# Fitting an antibody Fv to a B12-binding domain

The surface this antibody covered was a mostly helical patch on a B12-binding domain-containing protein from Desulfosporosinus. Two helices and the turn between them presented a run of hydrophobic side chains, bordered by a lysine, a glutamate and an arginine. All structures and binding effects here came from computer prediction, not from experiments.

Target: MSNYYEEISQNVITGQLDRVTQLTQQAIDAGNDPVEIINQGLILGMSVVGARFKSGQMFVPEVLMSARSMTAGMDMVKPLILSEDIPS

Starting Fv: VH: EVQLVQSGGDLVQPGGSLRLSCAVSGFTDSLSKDTWVRQAPGRGLEWVSLISEEGKAYYADSVKGRFTISRDNSKNTLYLQMNSLRVEDTAVYYCARWDVYIFVPDLSDYWGQGTLVTVSS VL: DIQMTQSPSALSASVGDRVTITCQASQDGLLFINWYQQKPGKAPKLLIYDTSILQTGVPSRFSGGGSGTDFTFTISSLQPEDIATYYCHQDYSAPWTFGQGTKVELK

The two are predicted to dock like this:
Amino acid sequence: MSNYYEEISQNVITGQLDRVTQLTQQAIDAGNDPVEIINQGLILGMSVVGARFKSGQMFVPEVLMSARSMTAGMDMVKPLILSEDIPS
Amino acid sequence: EVQLVQSGGDLVQPGGSLRLSCAVSGFTDSLSKDTWVRQAPGRGLEWVSLISEEGKAYYADSVKGRFTISRDNSKNTLYLQMNSLRVEDTAVYYCARWDVYIFVPDLSDYWGQGTLVTVSS
Amino acid sequence: DIQMTQSPSALSASVGDRVTITCQASQDGLLFINWYQQKPGKAPKLLIYDTSILQTGVPSRFSGGGSGTDFTFTISSLQPEDIATYYCHQDYSAPWTFGQGTKVELK
Repeated sequence: MSNYYEEISQNVITGQLDRVTQLTQQAIDAGNDPVEIINQGLILGMSVVGARFKSGQMFVPEVLMSARSMTAGMDMVKPLILSEDIPS
Repeated sequence: EVQLVQSGGDLVQPGGSLRLSCAVSGFTDSLSKDTWVRQAPGRGLEWVSLISEEGKAYYADSVKGRFTISRDNSKNTLYLQMNSLRVEDTAVYYCARWDVYIFVPDLSDYWGQGTLVTVSS
Repeated sequence: DIQMTQSPSALSASVGDRVTITCQASQDGLLFINWYQQKPGKAPKLLIYDTSILQTGVPSRFSGGGSGTDFTFTISSLQPEDIATYYCHQDYSAPWTFGQGTKVELK
């Protein structure tokens, strides 16, 4: 159970869009809090990417791949927040 | 609106030095990377250098050891210090910035107007 | 270093023609490329990034595609204002590199 967030973050960092969507669905199916999936998985992964870009370790193509992977996961989770009437 | 305004182009002799400046105005809430690109007369584009926000610099092999990229964040100005200039460094030099947007993934480029550097006896 | 080999170096076409330019990278991988347009005396202008995504405000007659090492740039119906030199570009790894350019002229 606790590995979903770390695995989501790692696959956002590496820009693995299909893996991010698979892991995000698995985290949903396992009953994880949608807000935690976003914050501890998706956004946390993207924050590592942002730091690497600022330090010069990553360039534009990789950053955009990670951003698209994060966005794909976000699109899966956002409807769950709205359907549960939880403020984002 | 982001705008890049260049200065510092000149005619110099081989072995001379020159510093190009690129003042950046405007604001973005984005990740950005600043670069120098040059174009010799009648030739194609050649990347020269880039600098990350935290100051990591990369150089084309043709200028490594002779050119230094830097940025003064208090003046929002990008520099290219060119030493040991050679005739083959003759070109129009452009500064450019790429802004990356994360939450609506997108990319914008901004270019200076170009400044001519001529290296000739 | 990743070399970008662009062809042709020049072409002539009539208004309304389909124009295709190719770009080959020296290394395989998750390489995404950009396409720039440059008119004489002007700075380059980004048209396409990440192989196929049009920059905001770029007409839909421009398109890009390809994967691996082989990339294409297409103008579906050439217009007089498209007369320019076009460059492919990789910014995946430093040193960043451009293709040699393709000059597009009217017949």

Numbering is sequential along each chain. Binder residues are marked heavy or light, and the rest belong to the target.

At the start, CDR-H1 and CDR-H2 met the target from F53 to F59, while CDR-H3 reached across V60, L64, A67, M70 and M46. The light chain lay around F59 and P61 and formed a salt bridge with R68. Each variant was built on the current lead, the best design so far, and compared with it.

## CDR-H3 and its light-chain neighbors

The first variant combined heavy P to F at position 105 with light Y to T at position 49, and was computed to be strongly unfavorable. Heavy P105 in CDR-H3 had rested against A67 and R68, and light Y49 in the framework against L64. The variant could not be placed reliably on the target, so crowding by the phenylalanine and lost cover over L64 were only possible explanations.

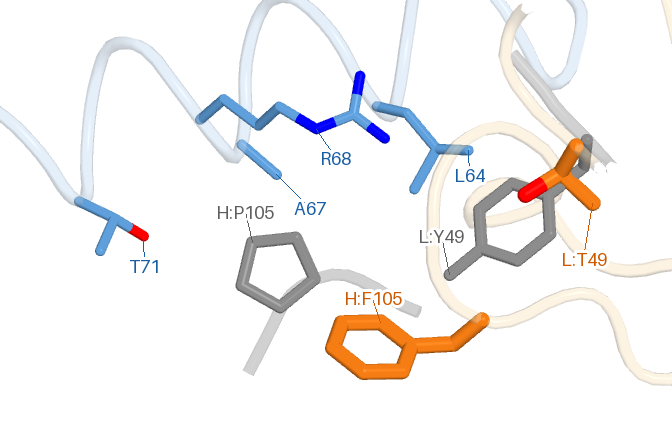
Heavy P to F at 105 and light Y to T at 49 are overlaid on the earlier pose near target L64, A67, R68 and T71, with old side chains gray, new ones orange and target residues blue. These views use one predicted model apiece and draw its polar contacts as dashes; the discussion ignores those that don't recur across predictions.

Heavy K to T at position 56, together with heavy I to V at position 102, came out as favorable in the computation. In CDR-H2, the lysine had only grazed S55 and G56, whereas threonine hydrogen-bonded to the S55 backbone. In CDR-H3, valine kept the isoleucine's contact with M46 and added A67. Either shorter side chain may have fitted better, and both entered the current lead.

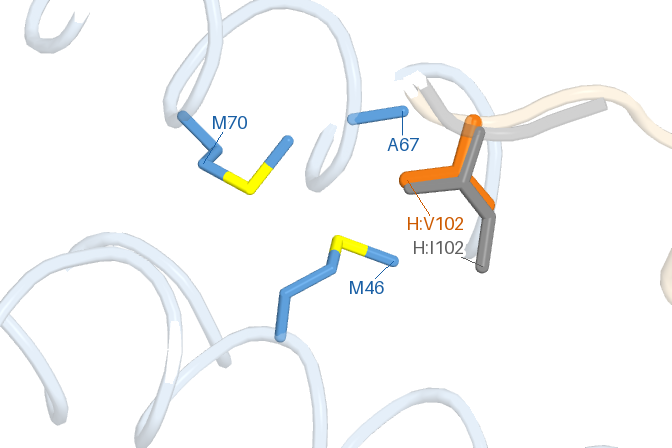
Heavy I to V at 102 is shown with target M46, A67 and M70.

A strongly unfavorable result was computed for heavy P to R at position 105 plus light D to E at position 91. The proline had lain against A67, R68 and T71, and the CDR-L3 aspartate against P61. No dependable complex emerged. An arginine beside R68 could have been repelled, but the longer light-chain acid may also have mattered.

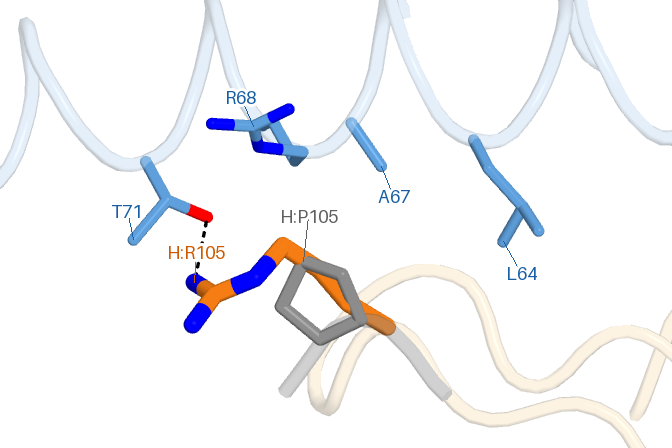
Heavy P to R at 105 is shown with target L64, A67, R68 and T71.

Heavy V to D at position 102 and light D to L at position 50 were jointly computed to be highly unfavorable. The first put a charge where valine had met hydrophobic M46 and A67, and the second removed the CDR-L2 acid paired with R68. Both looked like chemical mismatches, although the modelled binding mode was too uncertain to confirm either.

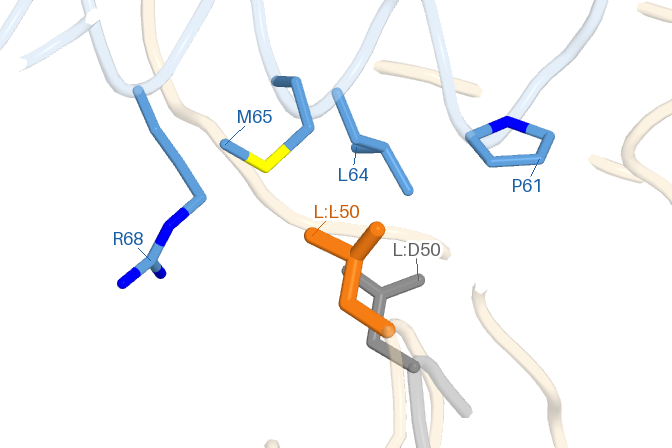
Light D to L at 50 appears beside target P61, L64, M65 and R68.

With heavy W to F at position 98 and light Y to R at position 92, the computed effect was favorable, and this became the current lead. The CDR-L3 tyrosine had just brushed F59 and P61, while arginine lay against E62 and formed a salt bridge with it. Heavy 98 gave up a faint contact with V60, and heavy K33 stopped packing against F59. The new charge pair was a plausible cause, though neither mutation was tested alone.

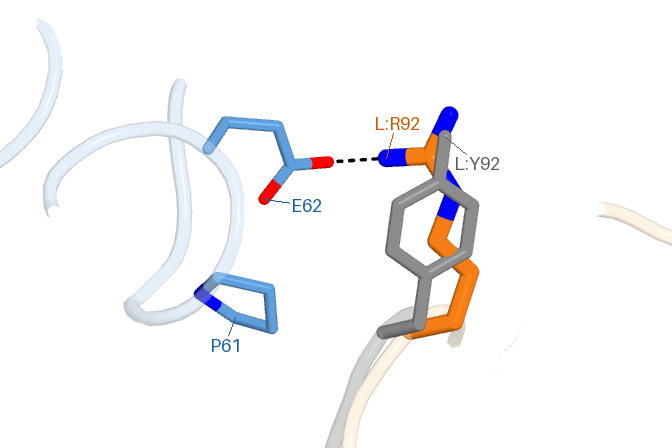
Light Y to R at 92 is shown with target P61 and E62.

## The heavy-chain loops around F53 and F59

Pairing heavy L to F at position 31 with heavy Y to R at position 58 was computed to be very unfavorable. Heavy 31 in CDR-H1 still met G50, F53 and K54, and heavy 58 in CDR-H2 kept both its bond to the G56 backbone and its contact with F59. Heavy V100 lost its packing against F53, but that hardly explained so large a drop.

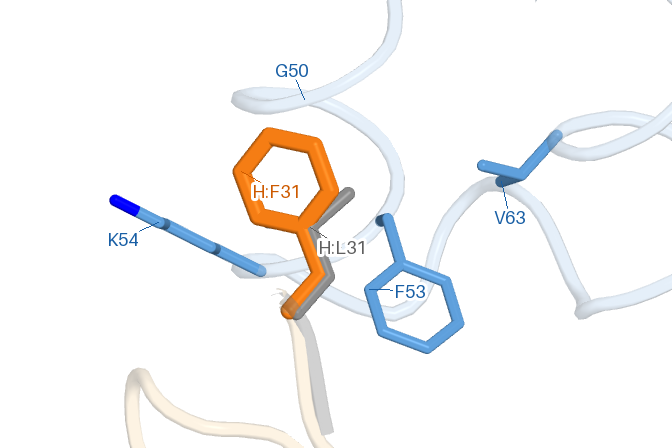
Heavy L to F at 31 appears among target G50, F53, K54 and V63.

A single mutation, heavy D to V at position 109, was computed to be favorable and was carried forward. Neither residue at this CDR-H3 position made steady contact with the target. Elsewhere, heavy K33 gained a hydrogen bond to the F53 backbone, and both heavy K33 and heavy L50 gained packing against F59. The benefit was presumably indirect, perhaps through how the loops settled.

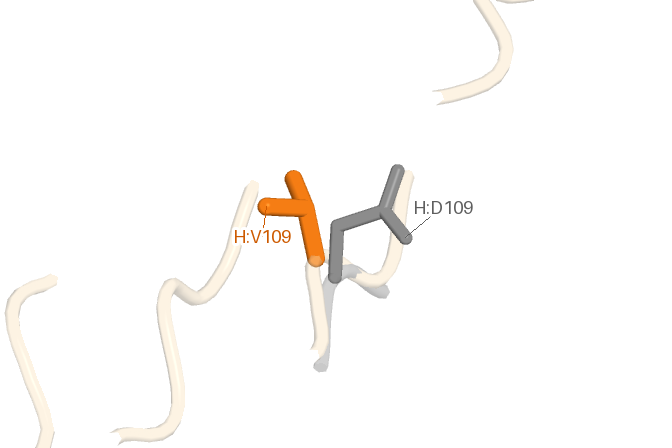
Heavy D to V at 109 is shown with no target residue near enough to draw.

The next variant carried heavy S to E at position 52, T to S at 56, V to F at 100 and P to D at 105, a set computed to be strongly unfavorable. Heavy S52 and heavy T56 had bonded to the backbones of K54 and S55. Heavy V100 had nestled among F53, V60, V63 and L64, and heavy P105 against A67, R68 and T71. Extra bulk or charge could have disturbed these sites, but no trustworthy pose was obtained.

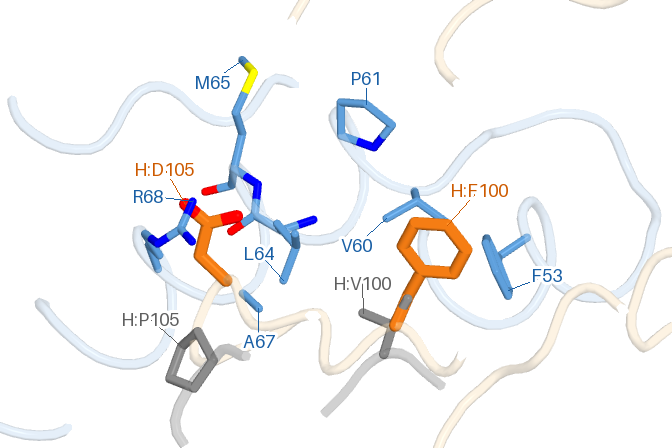
Heavy V to F at 100 and P to D at 105 are overlaid on the earlier pose near target F53, V60, L64, A67 and R68.

## CDR-H2 and CDR-L3 at the target's turn

Heavy S to A at position 52 with heavy T to R at position 56 was computed to be about neutral, so the current lead stayed. Their hydrogen bonds to the K54 and S55 backbones disappeared, leaving alanine skimming the turn and arginine resting against G56. Either those bonds were dispensable or the new packing compensated.

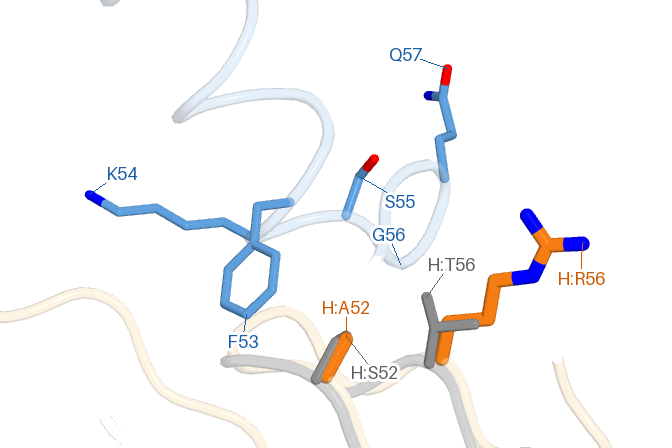
Heavy S to A at 52 and T to R at 56 are shown along target F53 to Q57.

On its own, heavy S to T at position 52 was computed to be unfavorable. Threonine preserved the bond to the K54 backbone, but heavy L50 lost its packing against F59, as did heavy F98 against V60, a contact present in the current lead. The added methyl group may have shifted the fit in this particular background.

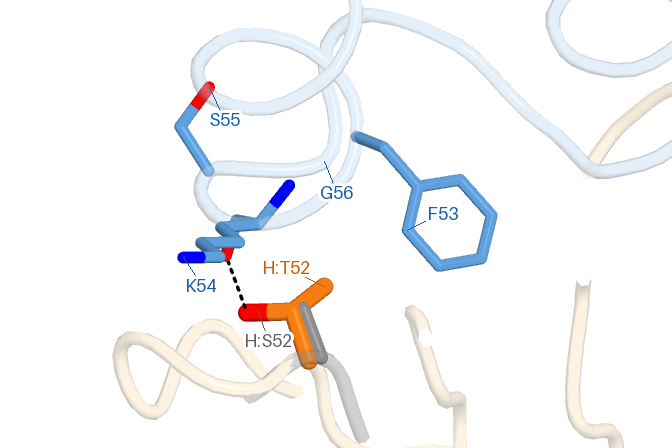
Heavy S to T at 52 is shown with target F53, K54, S55 and G56.

Light S to K at position 93 made essentially no computed difference and was not kept. The CDR-L3 serine had scarcely reached F59, and lysine found no steady partner, suggesting that this side chain contributed little.

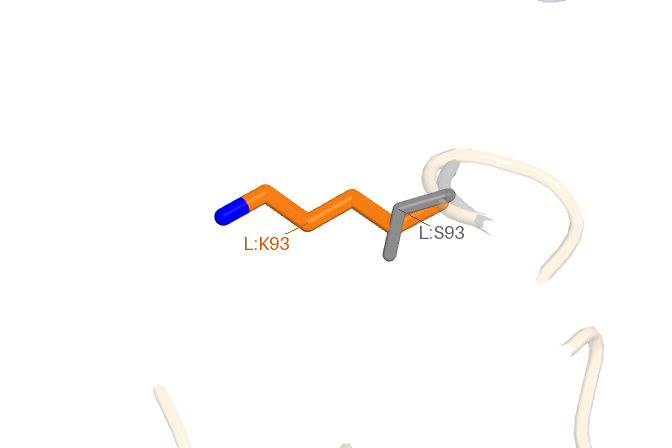
Light S to K at 93 appears with no target residue within drawing range.

Heavy S to Y at position 32, S to T at 52 and D to E at 106, combined with light W to F at position 96, were computed to be favorable and gave a new current lead. The mutated sites kept their roles: heavy 32 grazed F53, heavy 52 bonded to the K54 backbone, heavy 106 brushed L64, and light 96 lay against F59.

Around them, heavy E53 gained a salt bridge with K54, heavy F103 reached M74 and light D50 met L64. Heavy K33 lost its contact with F59 and its bonds to the F53 and M58 backbones. The interface seemed to have resettled, with no single mutation identifiable as the cause. Threonine at heavy 52, unfavorable alone, was at least tolerated in this company.

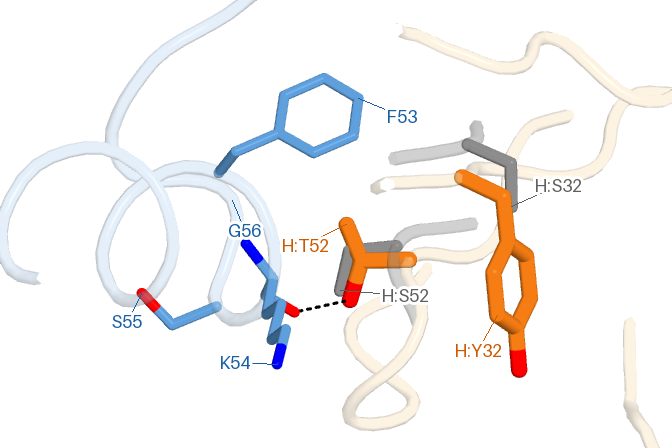
Heavy S to T at 52 and S to Y at 32 are shown with target F53 to G56.

## The light chain near P61, and CDR-H2

An unfavorable effect was computed for heavy T to D at position 56 and E to Q at 106, joined by light L to S at position 30 and F to V at 32. Heavy 56 lost its bond to S55, while heavy 106 still grazed L64. In CDR-L1, serine gave up a marginal contact with P61, and valine held P61 but no longer reached M65. Light D50 also lost L64. These losses apparently outweighed new packing of heavy V100 against F53 and V60.

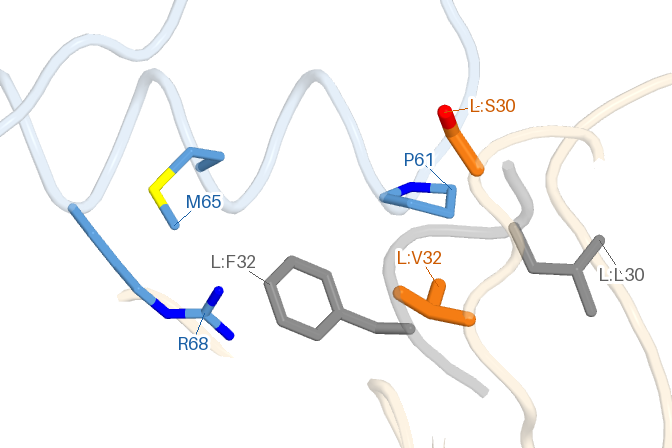
Light F to V at 32 and L to S at 30 appear with target P61, M65 and R68.

Heavy T to R at position 56 plus light D to R at position 91 was computed to be strongly unfavorable. The threonine's bond to S55 and the aspartate's packing against V60 gave way to glancing contacts. The salt bridge from heavy E53 to K54 broke, light D50 left L64 and light R92 left P61, although heavy K33 gained F59 and heavy V100 gained V60. Arginine at heavy 56 had appeared in a neutral variant, so suspicion fell on light 91, without proof.

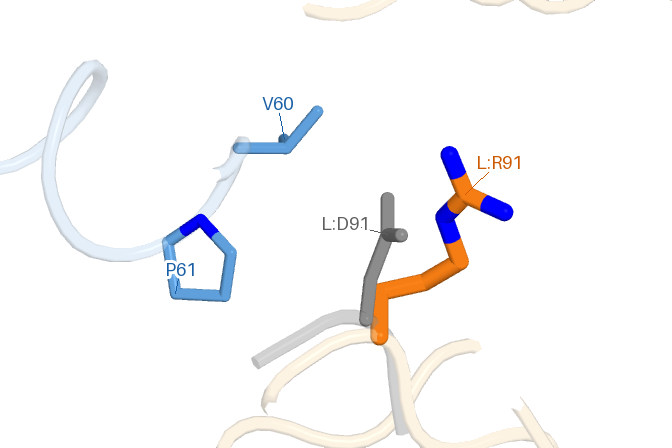
Light D to R at 91 is shown with target V60 and P61.

Changing heavy T to S at position 52 and light L to F at position 30 was computed to be roughly neutral, leaving the current lead in place. Serine kept the bond to the K54 backbone, and phenylalanine lost the leucine's faint touch on P61. Heavy V100 gained V60 while heavy E53 lost its salt bridge with K54, possibly an even trade.

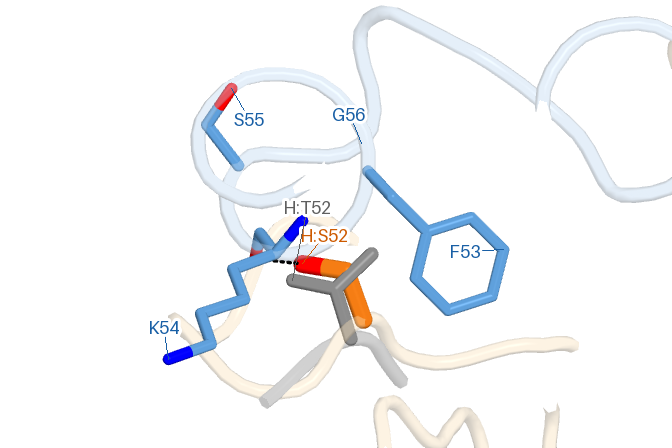
Heavy T to S at 52 appears beside target F53, K54, S55 and G56.

## The whole interface

The best design was the variant that introduced heavy Y32, T52 and E106 with light F96. It also inherited heavy T56, F98, V102 and V109 and light R92. It was computed to be far more favorable than the start, with a confidently predicted interface.

Final Fv: VH: EVQLVQSGGDLVQPGGSLRLSCAVSGFTDSLYKDTWVRQAPGRGLEWVSLITEEGTAYYADSVKGRFTISRDNSKNTLYLQMNSLRVEDTAVYYCARFDVYVFVPELSVYWGQGTLVTVSS VL: DIQMTQSPSALSASVGDRVTITCQASQDGLLFINWYQQKPGKAPKLLIYDTSILQTGVPSRFSGGGSGTDFTFTISSLQPEDIATYYCHQDRSAPFTFGQGTKVELK

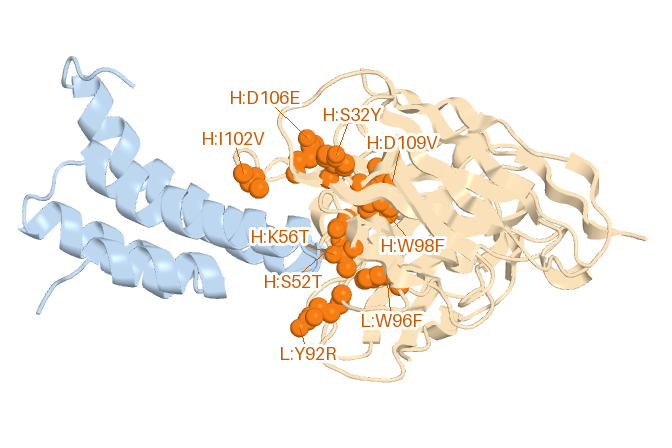
The final complex shows the target in pale blue and the binder in pale orange, with side chains changed from the start as orange spheres.

The predictions favored hydrophobic cover over the helices: compact heavy V102 and heavy P105 near A67, heavy F103 on M70 and M74, heavy L107 on V60, and light F32 on P61 and M65. At the turn, they favored heavy L31 against F53, aromatic heavy Y58 and light F96 against F59, and small hydroxyl side chains at heavy 52 and 56, though that pair was replaceable. Around the edge, they favored complementary charges, with heavy E53 facing K54, light R92 facing E62 and light D50 facing R68. Away from the target, valine was preferred to aspartate at heavy 109.

The changes to avoid, all inferred from combined mutations, were replacing heavy P105 or light D50, charging heavy 102, enlarging heavy 31, heavy 100 or light 91, putting arginine at heavy 58, and shrinking light F32.